The target is the ribosomal silencing factor RsfS from Chloroflexota, or possibly one domain of it. Its binding site spans a face of the β-sheet and the adjoining loops and helices, where aromatic and aliphatic side chains lie beside acidic ones. The binder is a 115-residue nanobody. All structures and outcomes here reflect a prediction model's assessment of the interface, and none is an experimental measurement.

Target sequence: MFIFVQNKEIILDTGKIARLIVDIAADKKAVDIVLLDIGKVTTLADYFVICEGNSDRQIKSIDEGIRKGLKEKDVKMLYHEGIAKSGWVLIDYGDIIVHIFSPEKREYYQLEALWRDATTLLKML

Starting nanobody: QVQLQESGGGLVQPGGSLRLSCAASGSISSIYMMGWYRQPPGKQREWVATIFADGGPFYADSVKGRFAISRDNAKNTVYLQMNDLKPEDTAVYYCNARKGRTRSWGQGTQVTVSS

Predicted complex (target, then binder):
């Protein structure tokens, strides 16, 4: 039992926010969605969400969907970098970093392999 | 936190080139990502380019093919080579680094592209 908030929908913990991002990415038809728990292996963030869009338009749709969905939940975006045409978008929520790649850039970067000691909480093909 | 200092700005004619430098107070080899932003007169700061620790650079559409970001870990410096400069590239250019969960910013360097 807590005191603090009258509406649970207004306050989300970091893990619930990361799962919301995954759900939005899936609704936007992102492929190879991976949720990594990296907080035990680095101070960089608590979670990475990594996914892939098969076209510039799909990458833009995933990006806009995530930003809109989190804004509606009062989750503040700290930084937004990249552009769909470059094959990479990063959304920085502080404790969560979201990467959206084209297939070519995802193969080049291989972010999951860099964090092989991290716990994979979710993987959607 | 890392301290960042930009240099290399100035006045240049359209079609000219400049190379910006961003010197860090410590090792950049452990910094996840570094990049450049710019703030044109009367506008909000906008993303320009990002480079990761492993050297995978990305660019804003407006500068792609004209600008090149690079890093020299031995000198703890990130560079922005700017070619074929246009009046719309006029801005204060800021270096940014994400070390851990914290973003550090330089003080900025003015680039003016004018006849």
């Amino acid at each position: 039992m807590f005191i603090f908030v009258q509406n649970k929908e207004i306050i989300l913990d970091t893990g619930k926010i990361a799962r919301l991002i995954v759900d939005i990415a899936a609704d936007k038809k992102a492929v190879d969605i991976v949720l990594l728990d990296i907080g035990k292996v680095t101070t960089l963030a608590d979670y990475f969400v990594i996914c892939e869009g098969n076209s510039d338009r799909q990458i833009k749709s995933i990006d806009e969907g995530i930003r809109k969905g989190l804004k509606e939940k009062d989750v503040k975006m700290l930084y937004h970098e990249g552009i769909a045409k470059s094959g990479w978008v990063l959304i920085d929520y502080g404790d969560i970093i979201v990467h959206i790649f084209s297939p070519e850039k995802r193969e080049y970067y291989q972010l999951e392999a860099l964090w092989r000691d991290a716990t994979t909480l979710l993987k959607m093909l | 936190q890392v301290q960042l200092q930009e240099s290399g700005g100035g006045l240049v004619q359209p079609g000219g080139s400049l190379r910006l430098s961003c010197a860090a107070s410590g090792s950049i080899s452990s910094i996840y990502m570094m990049g450049w932003y710019r703030q044109p007169p009367g506008k909000q700061r906008e993303w320009v380019a990002t480079i990761f620790a492993d050297g995978g650079p990305f660019y804003a559409d407006s500068v792609k093919g004209r600008f090149a970001i690079s890093r020299d870990n031995a000198k703890n410096t990130v560079y922005l080579q700017m070619n074929d400069l246009k009046p719309e590239d006029t801005a204060v250019y800021y270096c940014n680094a994400r070390k851990g969960r914290t973003r550090s910013w330089g003080q900025g360097t003015q680039v003016t592209v004018s006849s």

Numbering is sequential along each chain and follows no antibody scheme. Edits always refer to the binder. Each candidate is compared with the parent sequence, the best design up to that point, which changes only where stated.

Initially, the binder's CDR3 arginines, Arg98, Arg101 and Arg103, pair with target carboxylates. Its CDR1 residue Tyr32 meets target Leu44, Phe48 and His99, while CDR2 and framework side chains surround target Trp88.

Candidate 1 combines p.Arg98Lys, p.Arg101Lys and p.Arg103Ser and is predicted to impair binding severely. The arginines' salt bridges to target Asp46, Glu81, Asp92 and Asp95 disappear, and the binder shifts, with its Lys98 pairing with target Asp37 instead. The CDR3 charge network probably helps to position the nanobody.

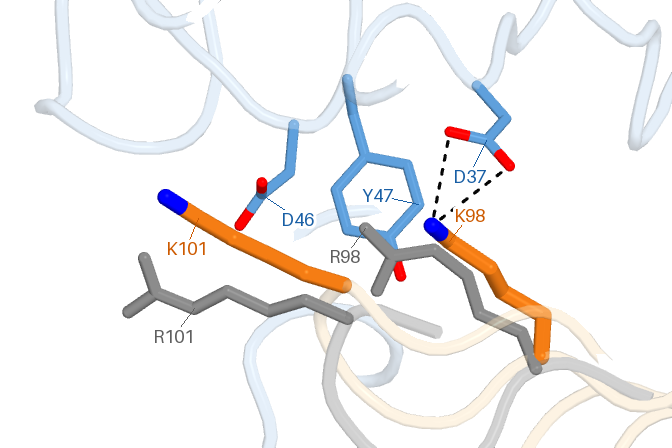
Edits p.Arg98Lys and p.Arg101Lys near target Asp37, Asp46 and Tyr47, with the old binder overlaid on the new pose (old side chains gray, new ones orange, target residues blue). Each close-up shows one of several predicted models, with close polar atoms joined by dashes; a bond that most other predictions lack is treated as absent in the text.

In candidate 2, p.Phe58Met, p.Arg98Lys and p.Arg103Val are predicted to impair binding greatly. No reliable binding mode emerges, so new contacts cannot be assessed. Both replaced arginines pair with target Asp92 in the parent sequence, and valine cannot supply that charge.

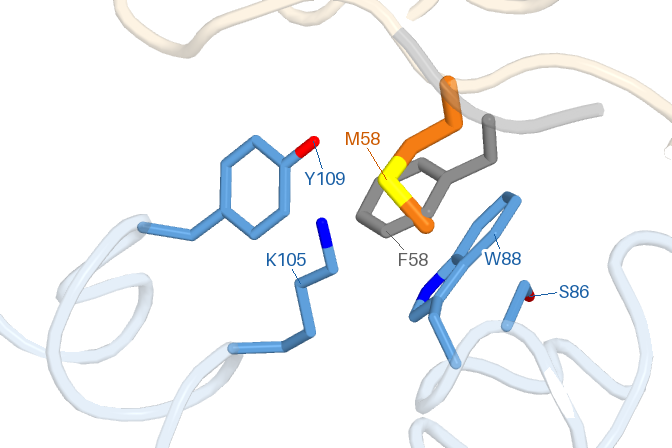
Edit p.Phe58Met with target Ser86, Trp88, Lys105 and Tyr109.

Candidate 3 carries p.Asp54Asn, p.Phe58Met and p.Gly100Asp, which are predicted to improve binding. In CDR2, the previously unengaged position 54 now hydrogen-bonds to the backbone of target Tyr109, plausibly because an amide can donate a hydrogen bond where a carboxylate cannot. The flexible Met58 retains target Trp88 and Lys105 and also reaches Tyr109, while binder position 100 remains peripheral. The edits' contributions cannot be separated, and all three enter the parent sequence.

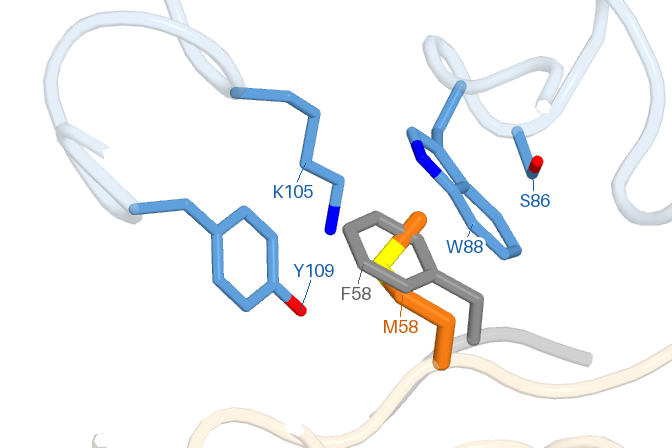
Edit p.Phe58Met with target Ser86, Trp88, Lys105 and Tyr109.

With p.Tyr32Ser and p.Asp100Thr, candidate 4 is predicted to impair binding. The binder's Tyr32 lies against target Leu44, Phe48, Leu114 and Trp115 and hydrogen-bonds to His99, a combination serine seems too short to reproduce. The binder moves, bringing Ser32 to target Tyr109 and Thr100 to target Gln110.

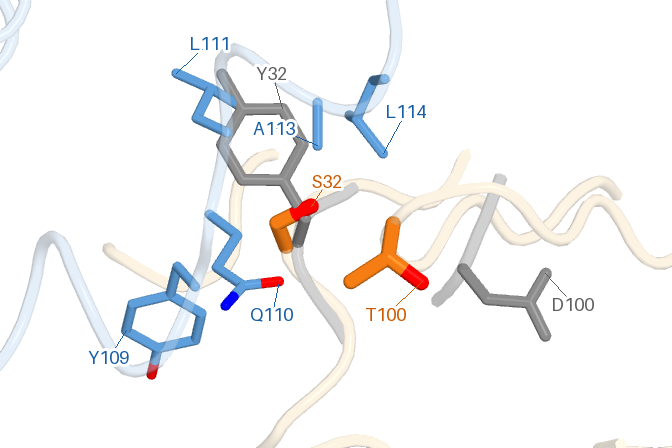
Edits p.Tyr32Ser and p.Asp100Thr near target Tyr109, Gln110 and Leu114, with the old binder overlaid on the new pose.

Candidate 5 introduces p.Tyr32Val, p.Thr50His and p.Arg101Tyr and is predicted to impair binding sharply. Its placement is uncertain. The edits remove the binder's Tyr32 ring, the threonine that hydrogen-bonds to target Glu81, and the charge facing target Asp46 and Asp95; any of these could matter.

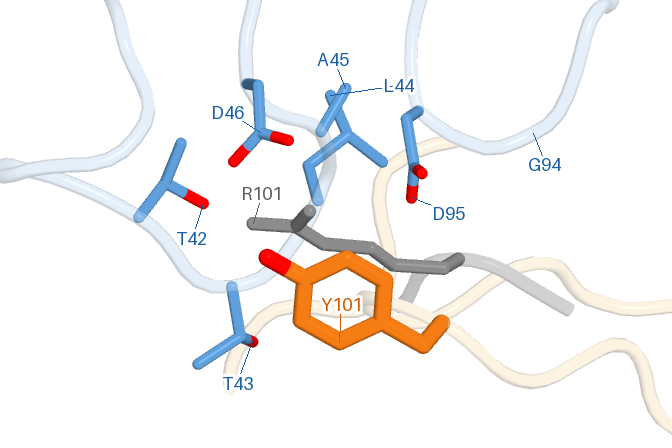
Edit p.Arg101Tyr near target Thr43, Asp46 and Asp95, with the candidate overlaid on the parent's pose.

The edits p.Tyr32Gly, p.Asp100Gly and p.Arg103Tyr in candidate 6 are predicted to impair binding markedly. The binder repositions, and its Gly32, lacking a side chain, only grazes target Leu44. Its Tyr103 keeps contact with target Tyr79 and hydrogen-bonds to Asp92, but a neutral phenol cannot replace the salt bridges to Glu81 and Asp92.

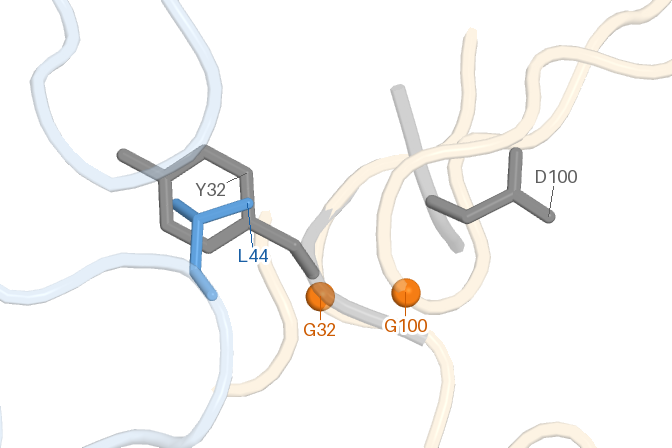
Edits p.Tyr32Gly and p.Asp100Gly near target Leu44, with the old binder overlaid on the new pose.

For candidate 7, p.Thr50Arg and p.Arg98His are predicted to impair binding greatly. The binder's Arg50 gains a salt bridge to target Glu81. However, His98 retains only contact with target Leu44, losing the Asp92 salt bridge and the hydrogen bonds to the Leu44 and Gly94 backbone. Histidine is shorter and mostly uncharged, and the added charge at position 50 apparently does not compensate.

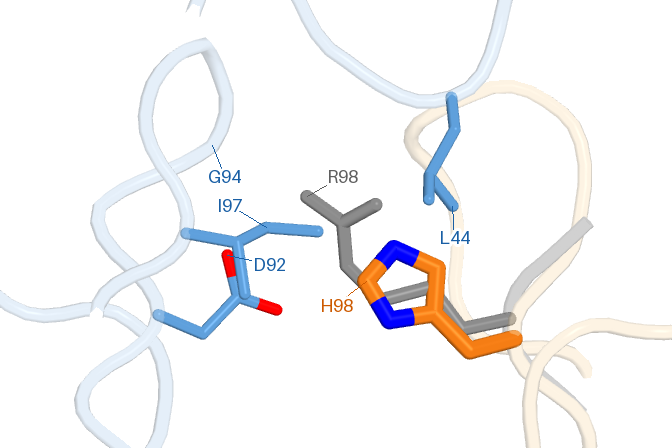
Edit p.Arg98His with target Leu44, Asp92, Gly94 and Ile97.

Candidate 8, with p.Pro57Ile, p.Lys99Gln and p.Asp100Ser, is predicted to impair binding severely. Binder position 57 loses its backbone hydrogen bond to target Tyr109, Gln99 has no stable partner, and Ser100 meets target Trp115. The binder's unedited Tyr32 also leaves target Leu44. The edited residues have few contacts to lose, so these alone hardly explain the size of the effect.

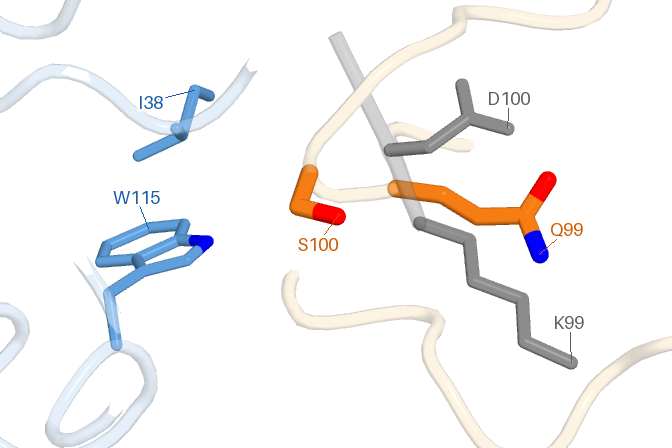
Edits p.Asp100Ser and p.Lys99Gln near target Ile38 and Trp115, with the old binder overlaid on the new pose.

Together, p.Met58Tyr, p.Arg98Asn and p.Arg101Lys in candidate 9 are predicted to impair binding sharply. The complex cannot be modelled with confidence. One plausible cause is that the short, neutral asparagine cannot reproduce the arginine's salt bridge to target Asp92.

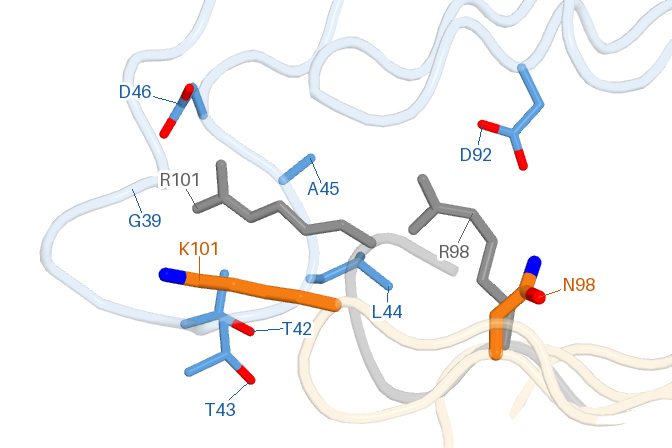
Edits p.Arg101Lys and p.Arg98Asn near target Leu44, Asp46 and Asp92, with the candidate overlaid on the parent's pose.

Candidate 10 pairs p.Tyr32Leu with p.Gly56Ile and is predicted to impair binding greatly. The binder's Leu32 preserves contact with target Leu44 and Trp115 but loses Phe48, Leu114 and the His99 hydrogen bond, suggesting that hydrophobicity alone is insufficient here. Its Ile56 newly rests against target Trp88 and Tyr109, although replacing glycine may also strain CDR2.

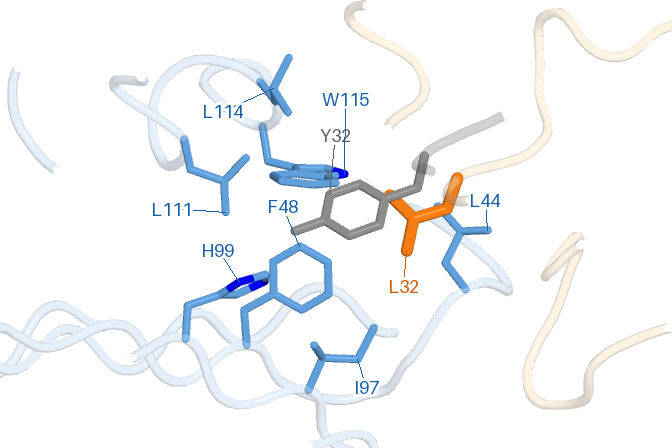
Edit p.Tyr32Leu with target Leu44, Phe48, His99 and Trp115.

In candidate 11, p.Tyr32Ala and p.Arg103Gly are predicted to impair binding markedly. Both truncated positions keep only marginal contact, with target Trp115 and Tyr79 respectively. The binder's Arg98 turns toward target Tyr79 and Glu81 and loses its hold on Leu44, as though filling the space that Arg103 vacates.

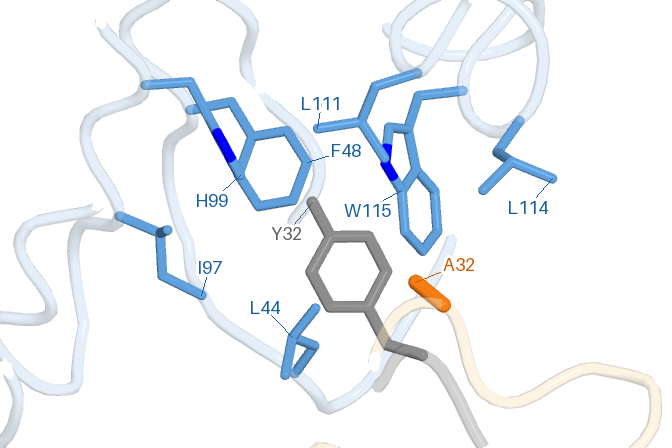
Edit p.Tyr32Ala with target Leu44, Phe48, His99 and Trp115.

Candidate 12 carries p.Pro57Thr and p.Arg101Lys and is predicted to improve binding. The binder's Lys101 keeps the salt bridges to target Asp46 and Asp95 without the arginine's backbone hydrogen bonds, so charge appears to be the main requirement here. Thr57 gives up a backbone hydrogen bond to target Tyr109, while binder Phe52 gains target Leu90 and binder Met58 gains target Glu81 and Gly82. With contacts both gained and lost, the source of the benefit is unclear. Both edits join the parent sequence.

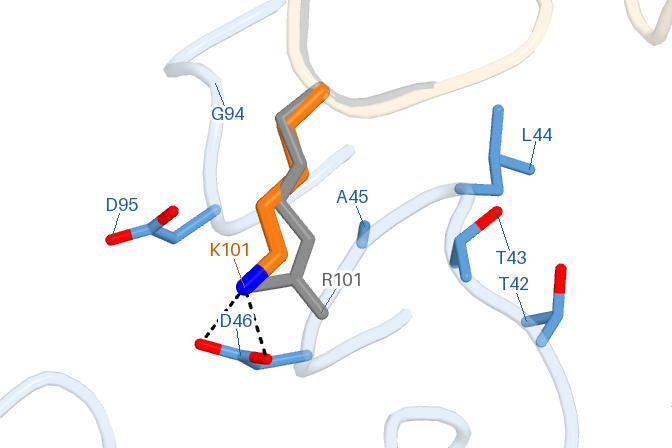
Edit p.Arg101Lys with target Ala45, Asp46 and Asp95.

The combination of p.Arg98Leu and p.Arg103Lys in candidate 13 is predicted to impair binding severely. The binder's Leu98 touches target Leu44 but makes no polar bonds, and its Lys103 retains target Tyr79 and Glu81 but not Asp92. Target Asp92 thus loses both arginine partners, probably a costly change for a carboxylate within the interface.

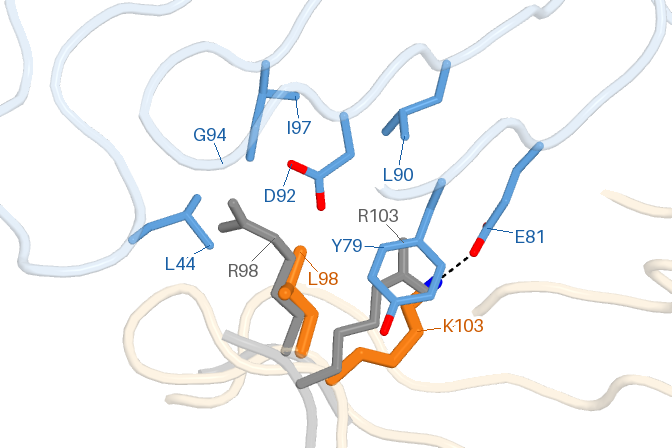
Edits p.Arg98Leu and p.Arg103Lys with target Leu44, Tyr79, Glu81 and Asp92.

With p.Met33Leu, p.Ala53Ile and p.Thr57Val, candidate 14 is predicted to improve binding. In CDR2, Ile53 reaches target Leu114, where alanine has no consistent contact. The binder's Leu33 draws back from target Leu90, and its Val57 stays peripheral. The added hydrophobic contact is a plausible explanation, though it is not tested alone. All three edits pass into the parent sequence.

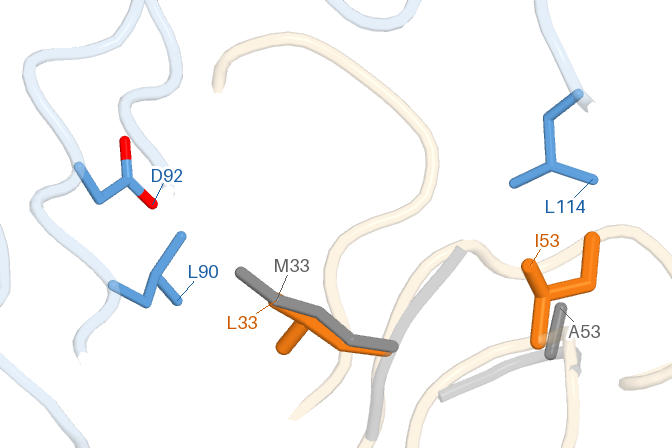
Edits p.Met33Leu and p.Ala53Ile with target Leu90, Asp92 and Leu114.

Candidate 15 restores starting residues through p.Asn54Asp, p.Met58Phe and p.Asp100Gly and is predicted to impair binding greatly. The binder's Asp54 loses the hydrogen bond to the target Tyr109 backbone, and its Phe58 exchanges target Glu81 and Gly82 for Lys105 and Tyr109. Binder Ile53 also separates from target Leu114, suggesting that these CDR2 contacts depend on one another.

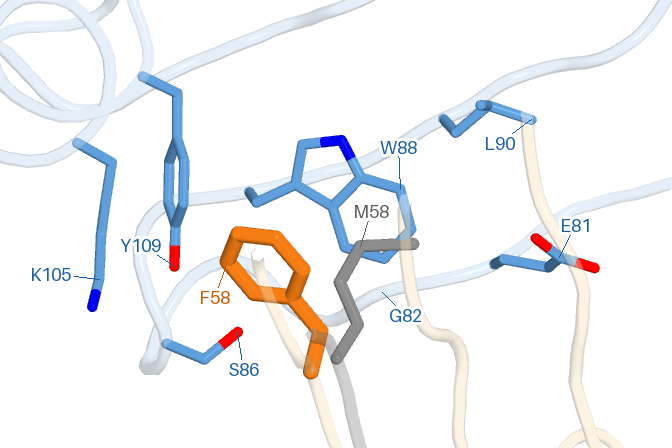
Edit p.Met58Phe with target Glu81, Gly82, Trp88, Lys105 and Tyr109.

In candidate 16, p.Tyr32Asp and p.Arg103Leu are predicted to impair binding sharply. No dependable docking arrangement is found. In the parent's pose, the edits would put a carboxylate among target Leu44, Phe48, Ile97 and Trp115 and remove a positive charge beside Glu81 and Asp92, both likely unfavorable.

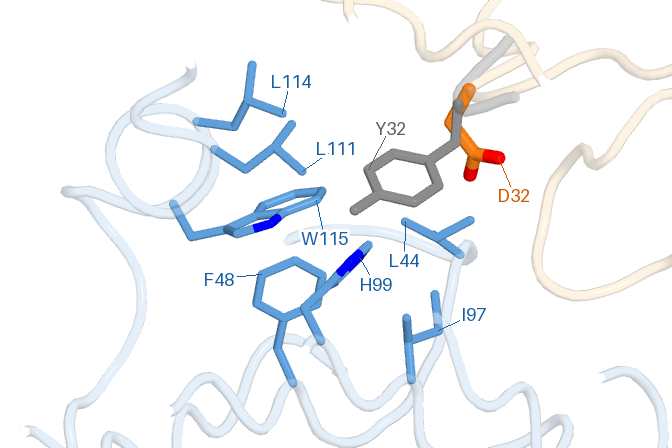
Edit p.Tyr32Asp near target Leu44, Phe48, Ile97 and Trp115, with the candidate overlaid on the parent's pose.

Candidate 17 brings together p.Asn54Asp, p.Met58Phe and p.Arg98Lys, which are predicted to impair binding. The binder's Lys98 keeps the salt bridge to target Asp92 but not the hydrogen bonds to the Leu44 and Gly94 backbone, for which arginine's broad guanidinium group seems better suited. Binder Asp54 again loses target Tyr109, and binder Phe58 loses target Glu81 and Gly82, so lysine's own cost is uncertain.

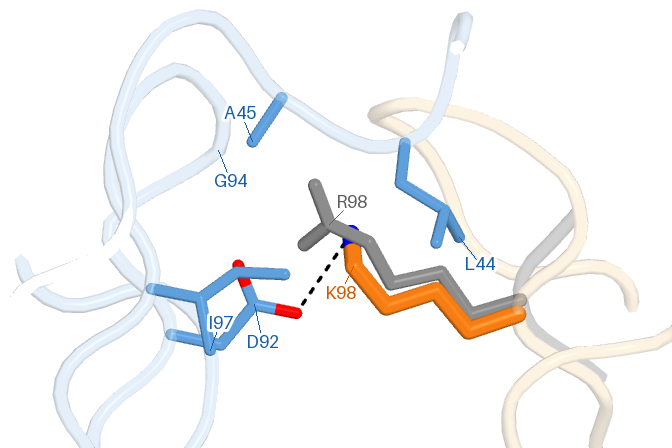
Edit p.Arg98Lys with target Leu44, Asp92, Gly94 and Ile97.

For candidate 18, p.Leu33Phe, p.Tyr59Phe and p.Arg103Leu are predicted to impair binding. The binder's Phe33 gains contact with target Tyr79 and Leu90, while its Phe59 stays at the margin. Its Leu103 lies against target Leu78 and Tyr79 but forfeits the salt bridges to Glu81 and Asp92, which the extra nonpolar contact apparently cannot offset.

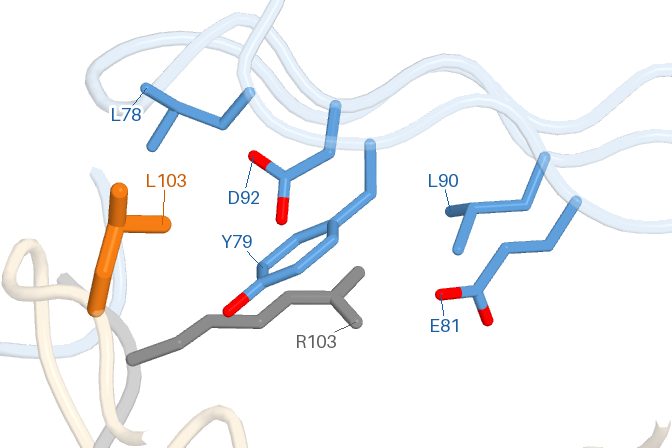
Edit p.Arg103Leu with target Leu78, Tyr79, Glu81 and Asp92.

Candidate 19 contains p.Tyr59Ile, p.Arg98Asp and p.Arg103Tyr and is predicted to impair binding severely. The binder's Asp98 places a negative charge beside target Asp92, likely turning attraction into repulsion. Its Tyr103 keeps target Tyr79 and hydrogen-bonds to Glu81 but offers no countercharge, and its Ile59 only skims target Ile83.

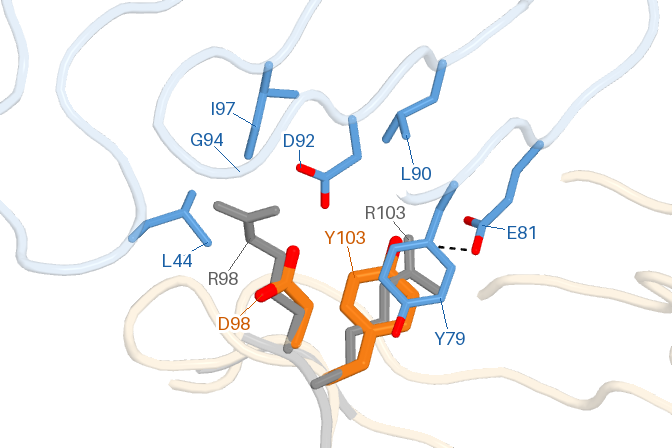
Edits p.Arg98Asp and p.Arg103Tyr with target Tyr79, Glu81, Asp92 and Gly94.

The best design overall is candidate 14. Relative to the starting nanobody, it carries p.Met33Leu, p.Ala53Ile, p.Asp54Asn, p.Pro57Val, p.Phe58Met, p.Gly100Asp and p.Arg101Lys. Together these are predicted to improve binding greatly, and the interface is modelled with confidence.

Final nanobody: QVQLQESGGGLVQPGGSLRLSCAASGSISSIYLMGWYRQPPGKQREWVATIFINGGVMYADSVKGRFAISRDNAKNTVYLQMNDLKPEDTAVYYCNARKDKTRSWGQGTQVTVSS

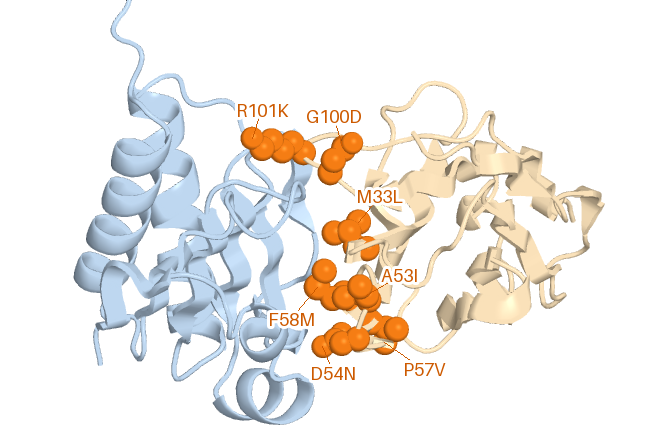
The final complex, with the target pale blue, the binder pale orange and side chains that differ from the start shown as orange spheres.

Because edits always occur in groups, preferences at single positions remain inferences. For this target, the predictions favor a positively charged CDR3. Arginine suits binder position 98, where it links target Asp92 with the Leu44 and Gly94 backbone, and position 103, where it lies along target Tyr79 and pairs with Glu81 and Asp92. At binder position 101, lysine suffices for target Asp46 and Asp95. Binder position 32 favors tyrosine, whose ring meets target Leu44, Phe48, Ile97 and Trp115 while it hydrogen-bonds to His99.

In CDR2, the predictions favor a hydrophobic Ile53 against target Leu114, a neutral Asn54 at the target Tyr109 backbone, and a flexible Met58 beside target Trp88. The binder's Phe52 covers target Trp88 and Leu90, and its Tyr37 and Thr50 hydrogen-bond to target Glu81. The predictions disfavor smaller or non-aromatic residues at binder position 32, replacement of Arg98 or Arg103, loss of the positive charge at position 101, and negative charge next to target Asp92.